Student: The target is small ribosomal subunit protein uS17 from Ruegeria pomeroyi: MPKRILQGTVTSDANAQTVTVLVERRFTHPVLKKTIRKSKKYRAHDEKNAFKVGDTVRIIECAPKSKTKRWEVLEA

The starting minibinder is: SPSLAEFLMELAEALKEDGAYEAANRLRRFIRERGGEASVEEYRNALEEVAEIIAEEVEGDEEAYEDYMELVEFGLEILEEYAREHQ

The predicted pose of the binder on its target:
Amino acid sequence: MPKRILQGTVTSDANAQTVTVLVERRFTHPVLKKTIRKSKKYRAHDEKNAFKVGDTVRIIECAPKSKTKRWEVLEA
Amino acid sequence: SPSLAEFLMELAEALKEDGAYEAANRLRRFIRERGGEASVEEYRNALEEVAEIIAEEVEGDEEAYEDYMELVEFGLEILEEYAREHQ
């Protein structure tokens, strides 16, 4: 299984070298004809503290950095 | 149903973006071949086949399995809602 890469928006940068990233997908409900948003938050390692709340970021799976941090940010 | 086929194409795209390439491809092929003619039961069977492909594709990666299966279960929930509204 290759390492997964996801893209999302930073929702928290409060902890050093850690960002919380919201990955959101949109679907069109076949009955209601309305947009459904499914989202999930991931904690990712940001070694250089380069990303702030509101930034779009890609994250890649990695060896666990902590109990809850199994992702790291991809630079540009 | 065109709206159900559209939803399922969006689901296949989500699987592909998350790295479940074989599962996504199988679902897209089903929709291309059967989408406008498929019964709810046929769609359900297709999603169950996709789940089997996911189990093989992830090669024991539990986090990936849970993420992909969450999408499949979402698809099944929507399909069930569709079935109720079209009885």

Tutor: Every structure and outcome here is computed, and no binding has been measured.

Student: What does L71→I + F74→Y + I78→L do to the binder?

Tutor: Predicted binding is far weaker. All three sit in helix 4, where L71 grazes the target's R25 and F27, F74 packs against its F27, I36 and K38, and I78 meets its P30. The variant has no reliable placement, so its contacts cannot explain the loss. The starting design remains the template, our best so far.

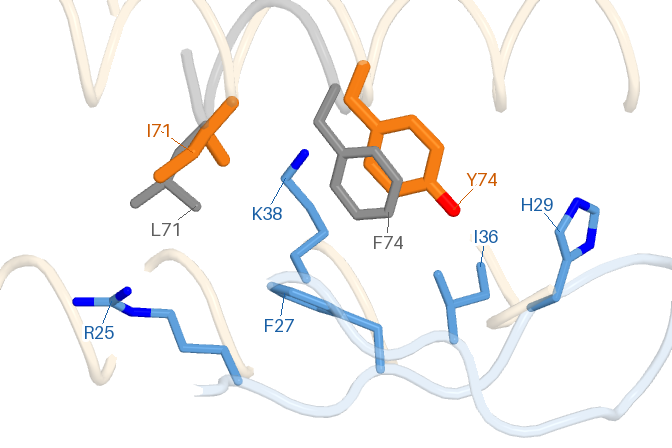
F74→Y and L71→I are overlaid on the earlier pose near target R25, F27, H29, I36 and K38, with old side chains gray, new ones orange and target residues blue. Only one of the repeated predictions is pictured each time, with dashes for its possible hydrogen bonds; the description keeps to bonds found in a majority of the models.

Student: What about E63→Y + Y68→D, also in helix 4?

Tutor: That pair ranks lower, so the template stays. E63 forms a salt bridge with the target's R4, and Y68 packs against its M1 and R4. Neither replacement holds a contact, and binder A64 loses R4 too. A short, charged aspartate is probably a poor substitute for a ring that covers methionine and the arginine stem.

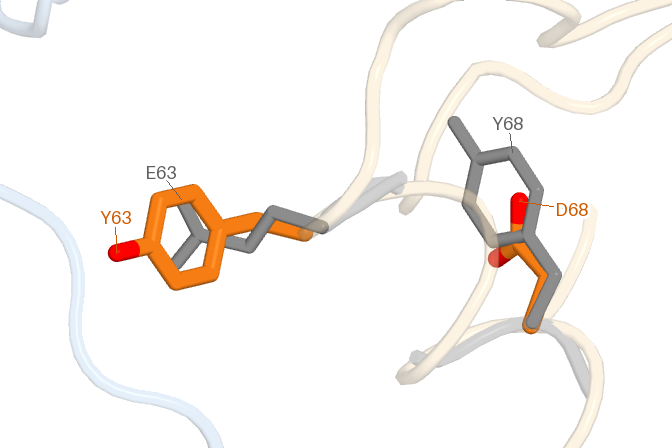
E63→Y and Y68→D are shown with the old binder laid onto the new pose and no target residue close enough to draw.

Student: And E10→Q + E17→L, in helix 1?

Tutor: Predicted affinity increases greatly, making this the new template. Q10 keeps the glutamate's packing on target F27 and its hydrogen bonds to target T28, backbone included. E17 only brushes the target's I5, whereas L17 lies against its R25, plausibly covering the arginine's hydrocarbon stem. Binder E70 also gains a salt bridge to target K40. Neither swap can claim the gain alone.

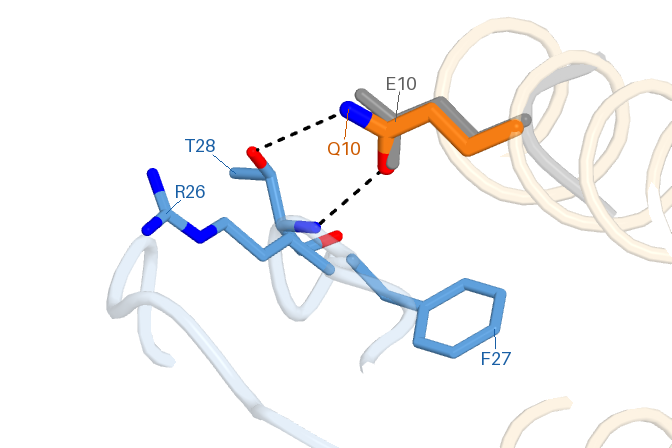
E10→Q is shown beside target R26, F27 and T28.

Student: How does Q10→L + D18→S + Y68→L fare?

Tutor: It is predicted to be very damaging, and we drop it. L10 still touches target F27, but its side chain cannot hydrogen-bond, and the links to T28 vanish. S18 trades a salt bridge with target R25 for a hydrogen bond. L68 loses the target's M1 and R4, while binder V58, E59 and A64 also let go of M1.

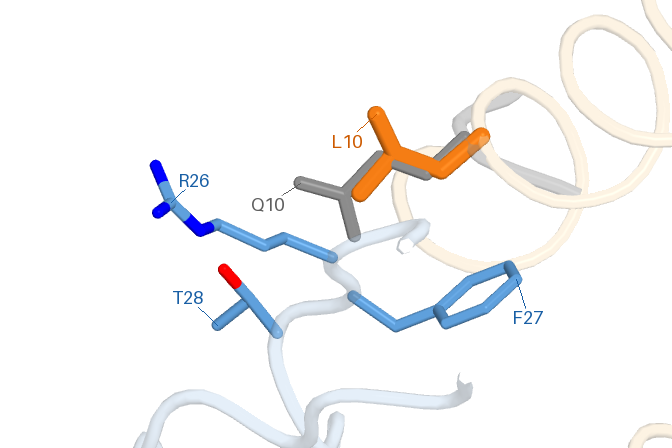
Q10→L is shown with target R26, F27 and T28.

Student: What happens with F7→L + F74→Q + E81→Q + Y82→E?

Tutor: The variant ranks far below the template and cannot be positioned with confidence. In the template, F7 covers the target's F27 and P30, F74 its F27, I36 and K38, and Y82 its P30 and V31, while E81 hydrogen-bonds to its H29. Removing three rings from this largely nonpolar surface is a likely cause.

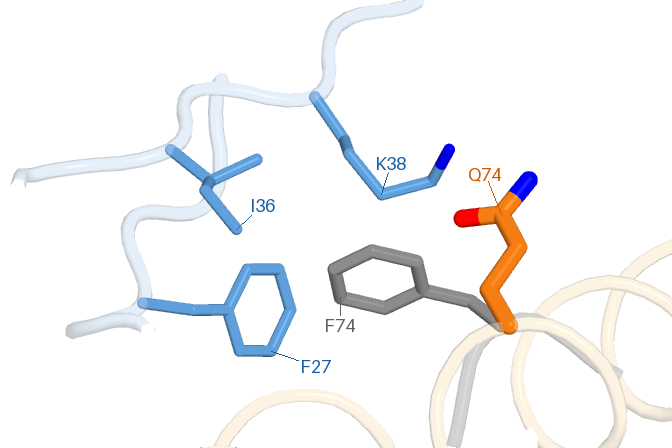
F74→Q is overlaid on the earlier pose by target F27, I36 and K38.

Student: Suppose the swaps are F7→V + Q10→V + F74→K?

Tutor: Predicted affinity decreases sharply, and the template stands. All three original residues touch target F27. Valine offers less surface and no side-chain hydrogen bonds, and lysine would put positive charge near target K38. These are inferences, since no dependable pose emerges.

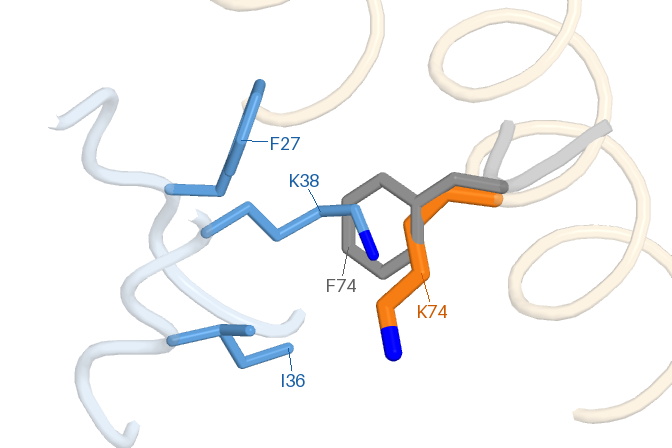
F74→K is laid onto the earlier pose near target F27, I36 and K38.

Student: What of L17→E + E37→Q + Y68→L + F74→K?

Tutor: This set is predicted to diminish binding greatly and is discarded. It removes the leucine lying on target R25 and the rings facing target M1 and F27; binder E37, in a loop, has no lasting contact to lose. Lost nonpolar packing may be responsible, but the arrangement of the complex is uncertain.

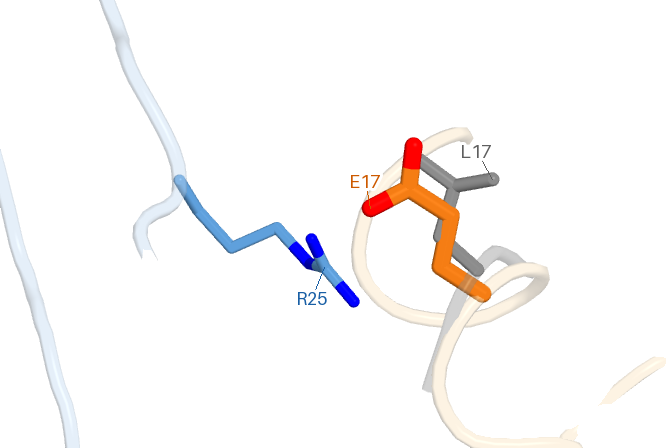
L17→E is overlaid on the earlier pose beside target R25.

Student: How about S3→A + D61→H + Y68→F?

Tutor: These are predicted to boost binding, and all three enter the template. In helix 1, A3 still rests on target P30, though serine's hydrogen bond to that backbone goes. The binder's loop residue D61 sits near the target's E61, like charge against like; histidine removes that pairing and packs on target M1, which may help. F68 preserves the contacts with target M1 and R4, suggesting that tyrosine's hydroxyl is dispensable.

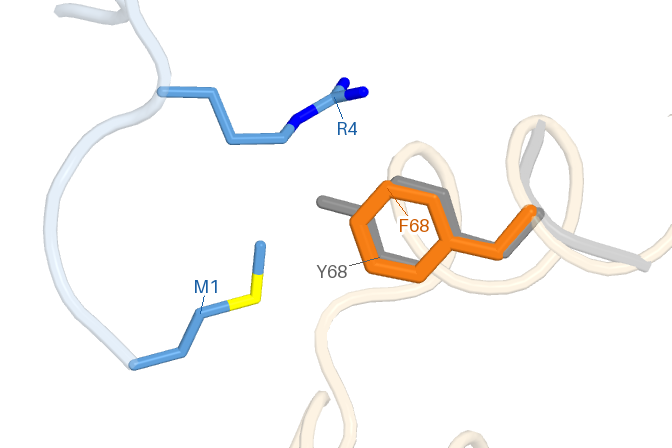
Y68→F is shown against target M1 and R4.

Student: What does A14→F + V58→I give?

Tutor: Much weaker predicted binding, so neither is kept. F14, in helix 1, still touches target R25 and F27, while position 58, in helix 3, moves from target M1 to R4. The binder shifts: its E6 picks up target P30 and K33, but its L4 and F7 leave P30, and Q10 loses a hydrogen bond to target T28. The added bulk may not fit the original seating.

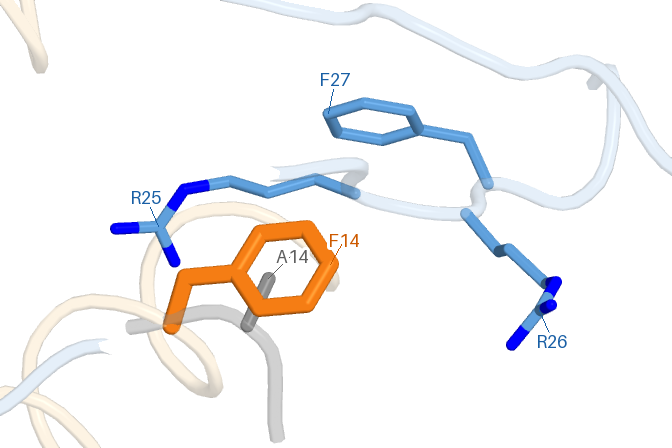
A14→F is shown near target R25, R26 and F27.

Student: And F7→V + E70→R + F74→W + E85→D?

Tutor: The combination ranks far lower and is set aside. V7 no longer reaches target F27, W74 misses target I36, and the shorter D85 only skims target V31. R70 forfeits the salt bridge to target K40, as expected of a charge reversal, although binder E63 picks one up. Binder L4, Q10 and E59 lose contacts as well.

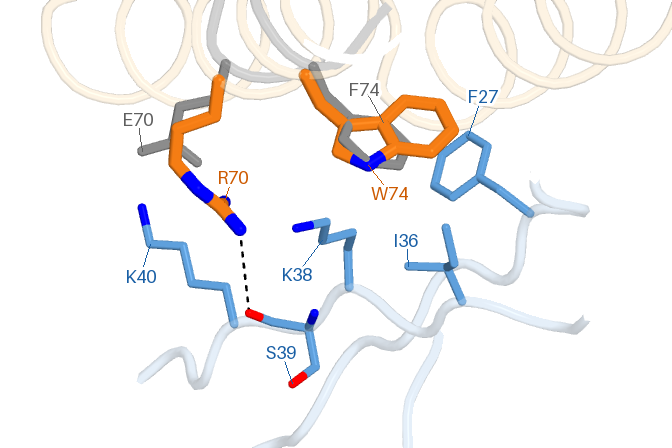
F74→W and E70→R are shown with target F27, I36, K38, S39 and K40.

Student: Where does Q10→T + L11→Q + L17→F + D18→E land?

Tutor: Far below the template in predicted affinity, with no trustworthy pose. These helix 1 positions line the target strand carrying R25, F27 and T28. Threonine may be too short to replace Q10's hydrogen bonds, and glutamine may be too polar where L11 meets F27, but the individual effects are unresolved.

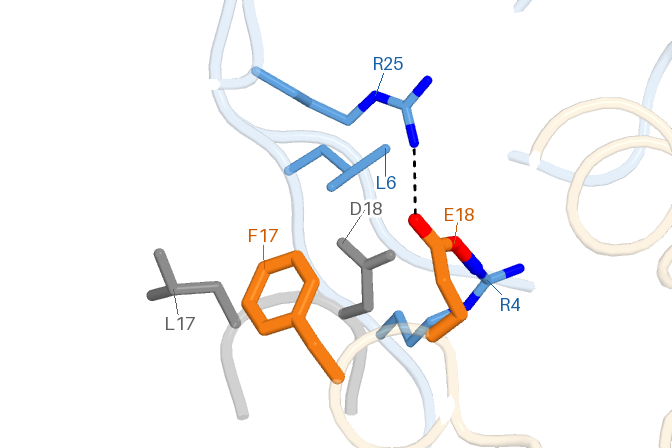
D18→E and L17→F are shown near target R4, L6 and R25.

Student: What about E22→M + E37→S + E63→Q + L71→Y?

Tutor: Predicted binding is stronger, and this becomes the template. L71 only grazes target F27, whereas Y71 packs against both F27 and R25, a surface that plausibly suits a broad ring. Q63 just brushes target R4, giving up a salt bridge that E63 now makes with target R70, but also removing a negative charge near target E61. Positions 22, in helix 2, and 37 make no steady target contact before or after, so contacts reveal no role for them.

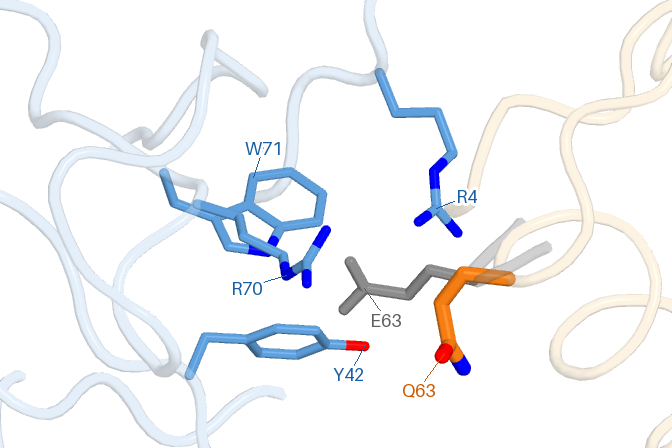
E63→Q is shown among target R4, Y42, R70 and W71.

Student: How does F7→V + H61→S + Y82→M compare?

Tutor: Predicted affinity decreases, so the template is unchanged. V7 keeps target P30 but loses F27, M82 keeps P30 but loses V31, and binder L4 slips off P30. H61 packs on target M1 and by now hydrogen-bonds to target E61; serine does neither. The replacements seem to cover too little of the target.

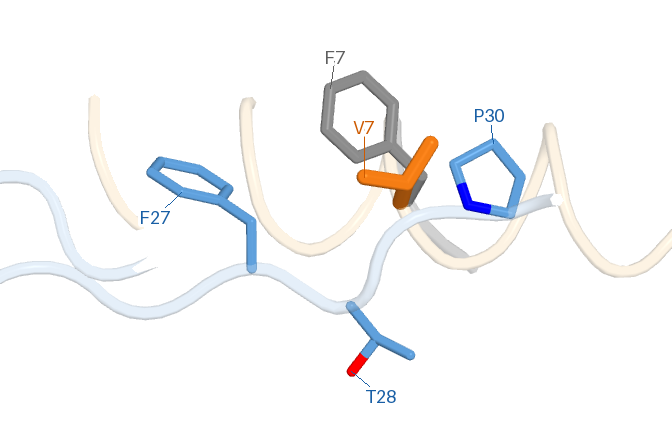
F7→V is shown beside target F27, T28 and P30.

Student: What is the effect of H61→M + A64→D?

Tutor: It is predicted to be damaging, and we pass over it. M61 holds neither of histidine's contacts. A64 packs on target M1 and R4; D64 keeps M1 and forms salt bridges with target R4 and K69, but brings negative charge near target E61. Binder D18 also gains a backbone hydrogen bond to R4. The new links apparently fail to offset that repulsion and the lost histidine.

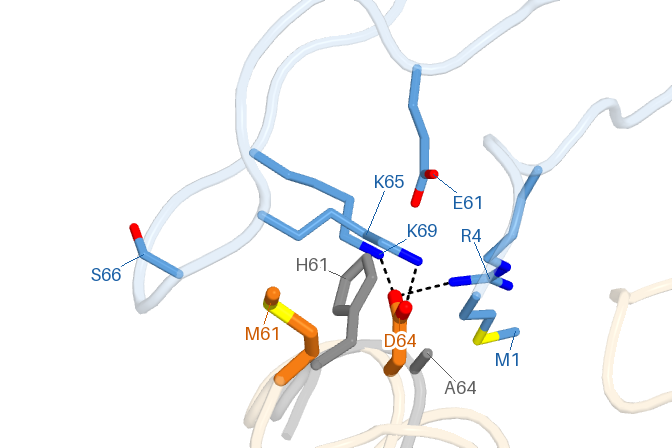
A64→D and H61→M are shown with target M1, R4, E61, K65, S66 and K69.

Student: And L11→R + D18→H + E57→D + E81→K?

Tutor: Predicted binding falls steeply, so the template holds. In it, L11 meets target F27, D18 pairs with target R25, E81 bonds to target H29, and E57 hardly reaches target M1. The variant's placement is too uncertain to read, though adding positive charge opposite a surface rich in arginine and lysine could be unfavorable.

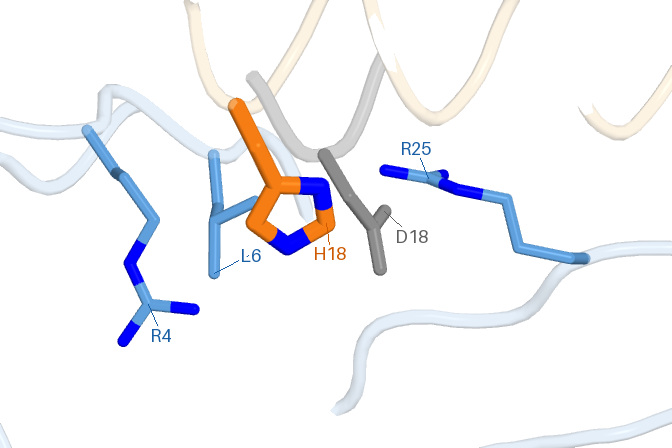
D18→H is overlaid on the earlier pose near target R4, L6 and R25.

Student: What comes of A3→W + G19→L + H61→V + A64→W?

Tutor: A much lower ranking, and none is adopted. A3 sits against target P30, the loop residue G19 grazes target M1, and A64 nestles by M1 and R4. Large replacements might crowd these spots, and valine lacks H61's ability to bond to target E61. Without a credible pose, this remains conjecture.

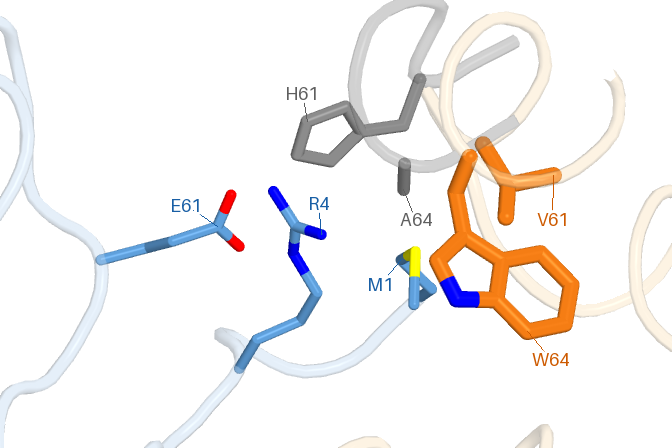
H61→V and A64→W are laid onto the earlier pose by target M1, R4 and E61.

Student: How does L11→R + V58→F + F68→E + F74→W do?

Tutor: It is predicted to be highly damaging and is left behind. The swaps disturb two nonpolar patches: L11 and F74 on target F27, and V58 and F68 on target M1. Each patch receives a charge and a bulkier side chain, which may spoil the packing, although the variant finds no convincing position.

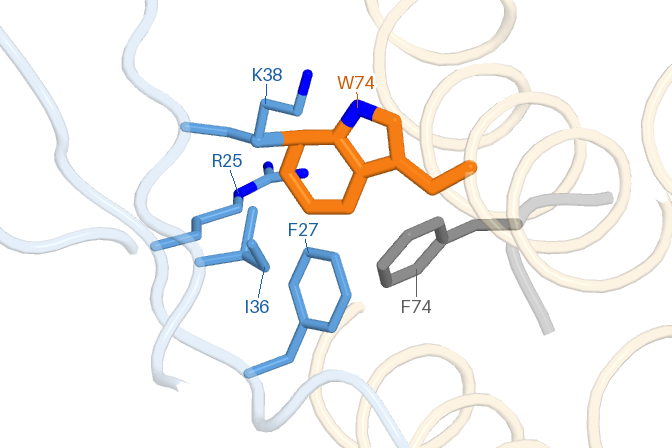
F74→W is shown near target R25, F27, I36 and K38.

Student: Which design is best overall?

Tutor: The template carrying S3→A + E10→Q + E17→L + E22→M + E37→S + D61→H + E63→Q + Y68→F + L71→Y. It ranks far above the start, with a confidently predicted interface: SPALAEFLMQLAEALKLDGAYMAANRLRRFIRERGGSASVEEYRNALEEVAEIIAEEVEGHEQAYEDFMEYVEFGLEILEEYAREHQ

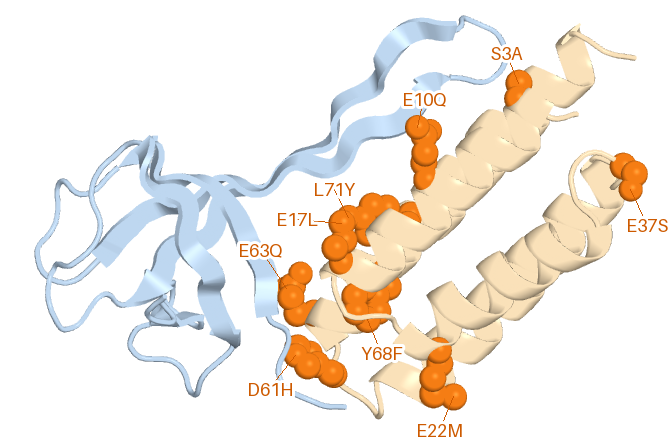
The whole final complex shows the target in pale blue, the binder in pale orange and side chains that differ from the start as orange spheres.

Student: So what does this target want from a binder?

Tutor: The predictions favor nonpolar cover around the target's F27, P30 and V31, supplied by binder F7, L11, Y71, F74, I78 and Y82, with a small A14 and with L17 against target R25. At the target's M1 and R4, they favor V58, a small A64 and an aromatic ring at 68. Polar support comes from Q10 bonding to target T28, H61 to target E61 and E81 to target H29, and from acidic D18, D67 and E70 facing the target's R25, R4 and K40.

They disfavor replacing F7 or F74, enlarging the alanines, putting charge into the nonpolar patches, and placing acids near target E61. Every trial combines swaps, so these preferences are inferred from patterns, with no single swap's effect isolated.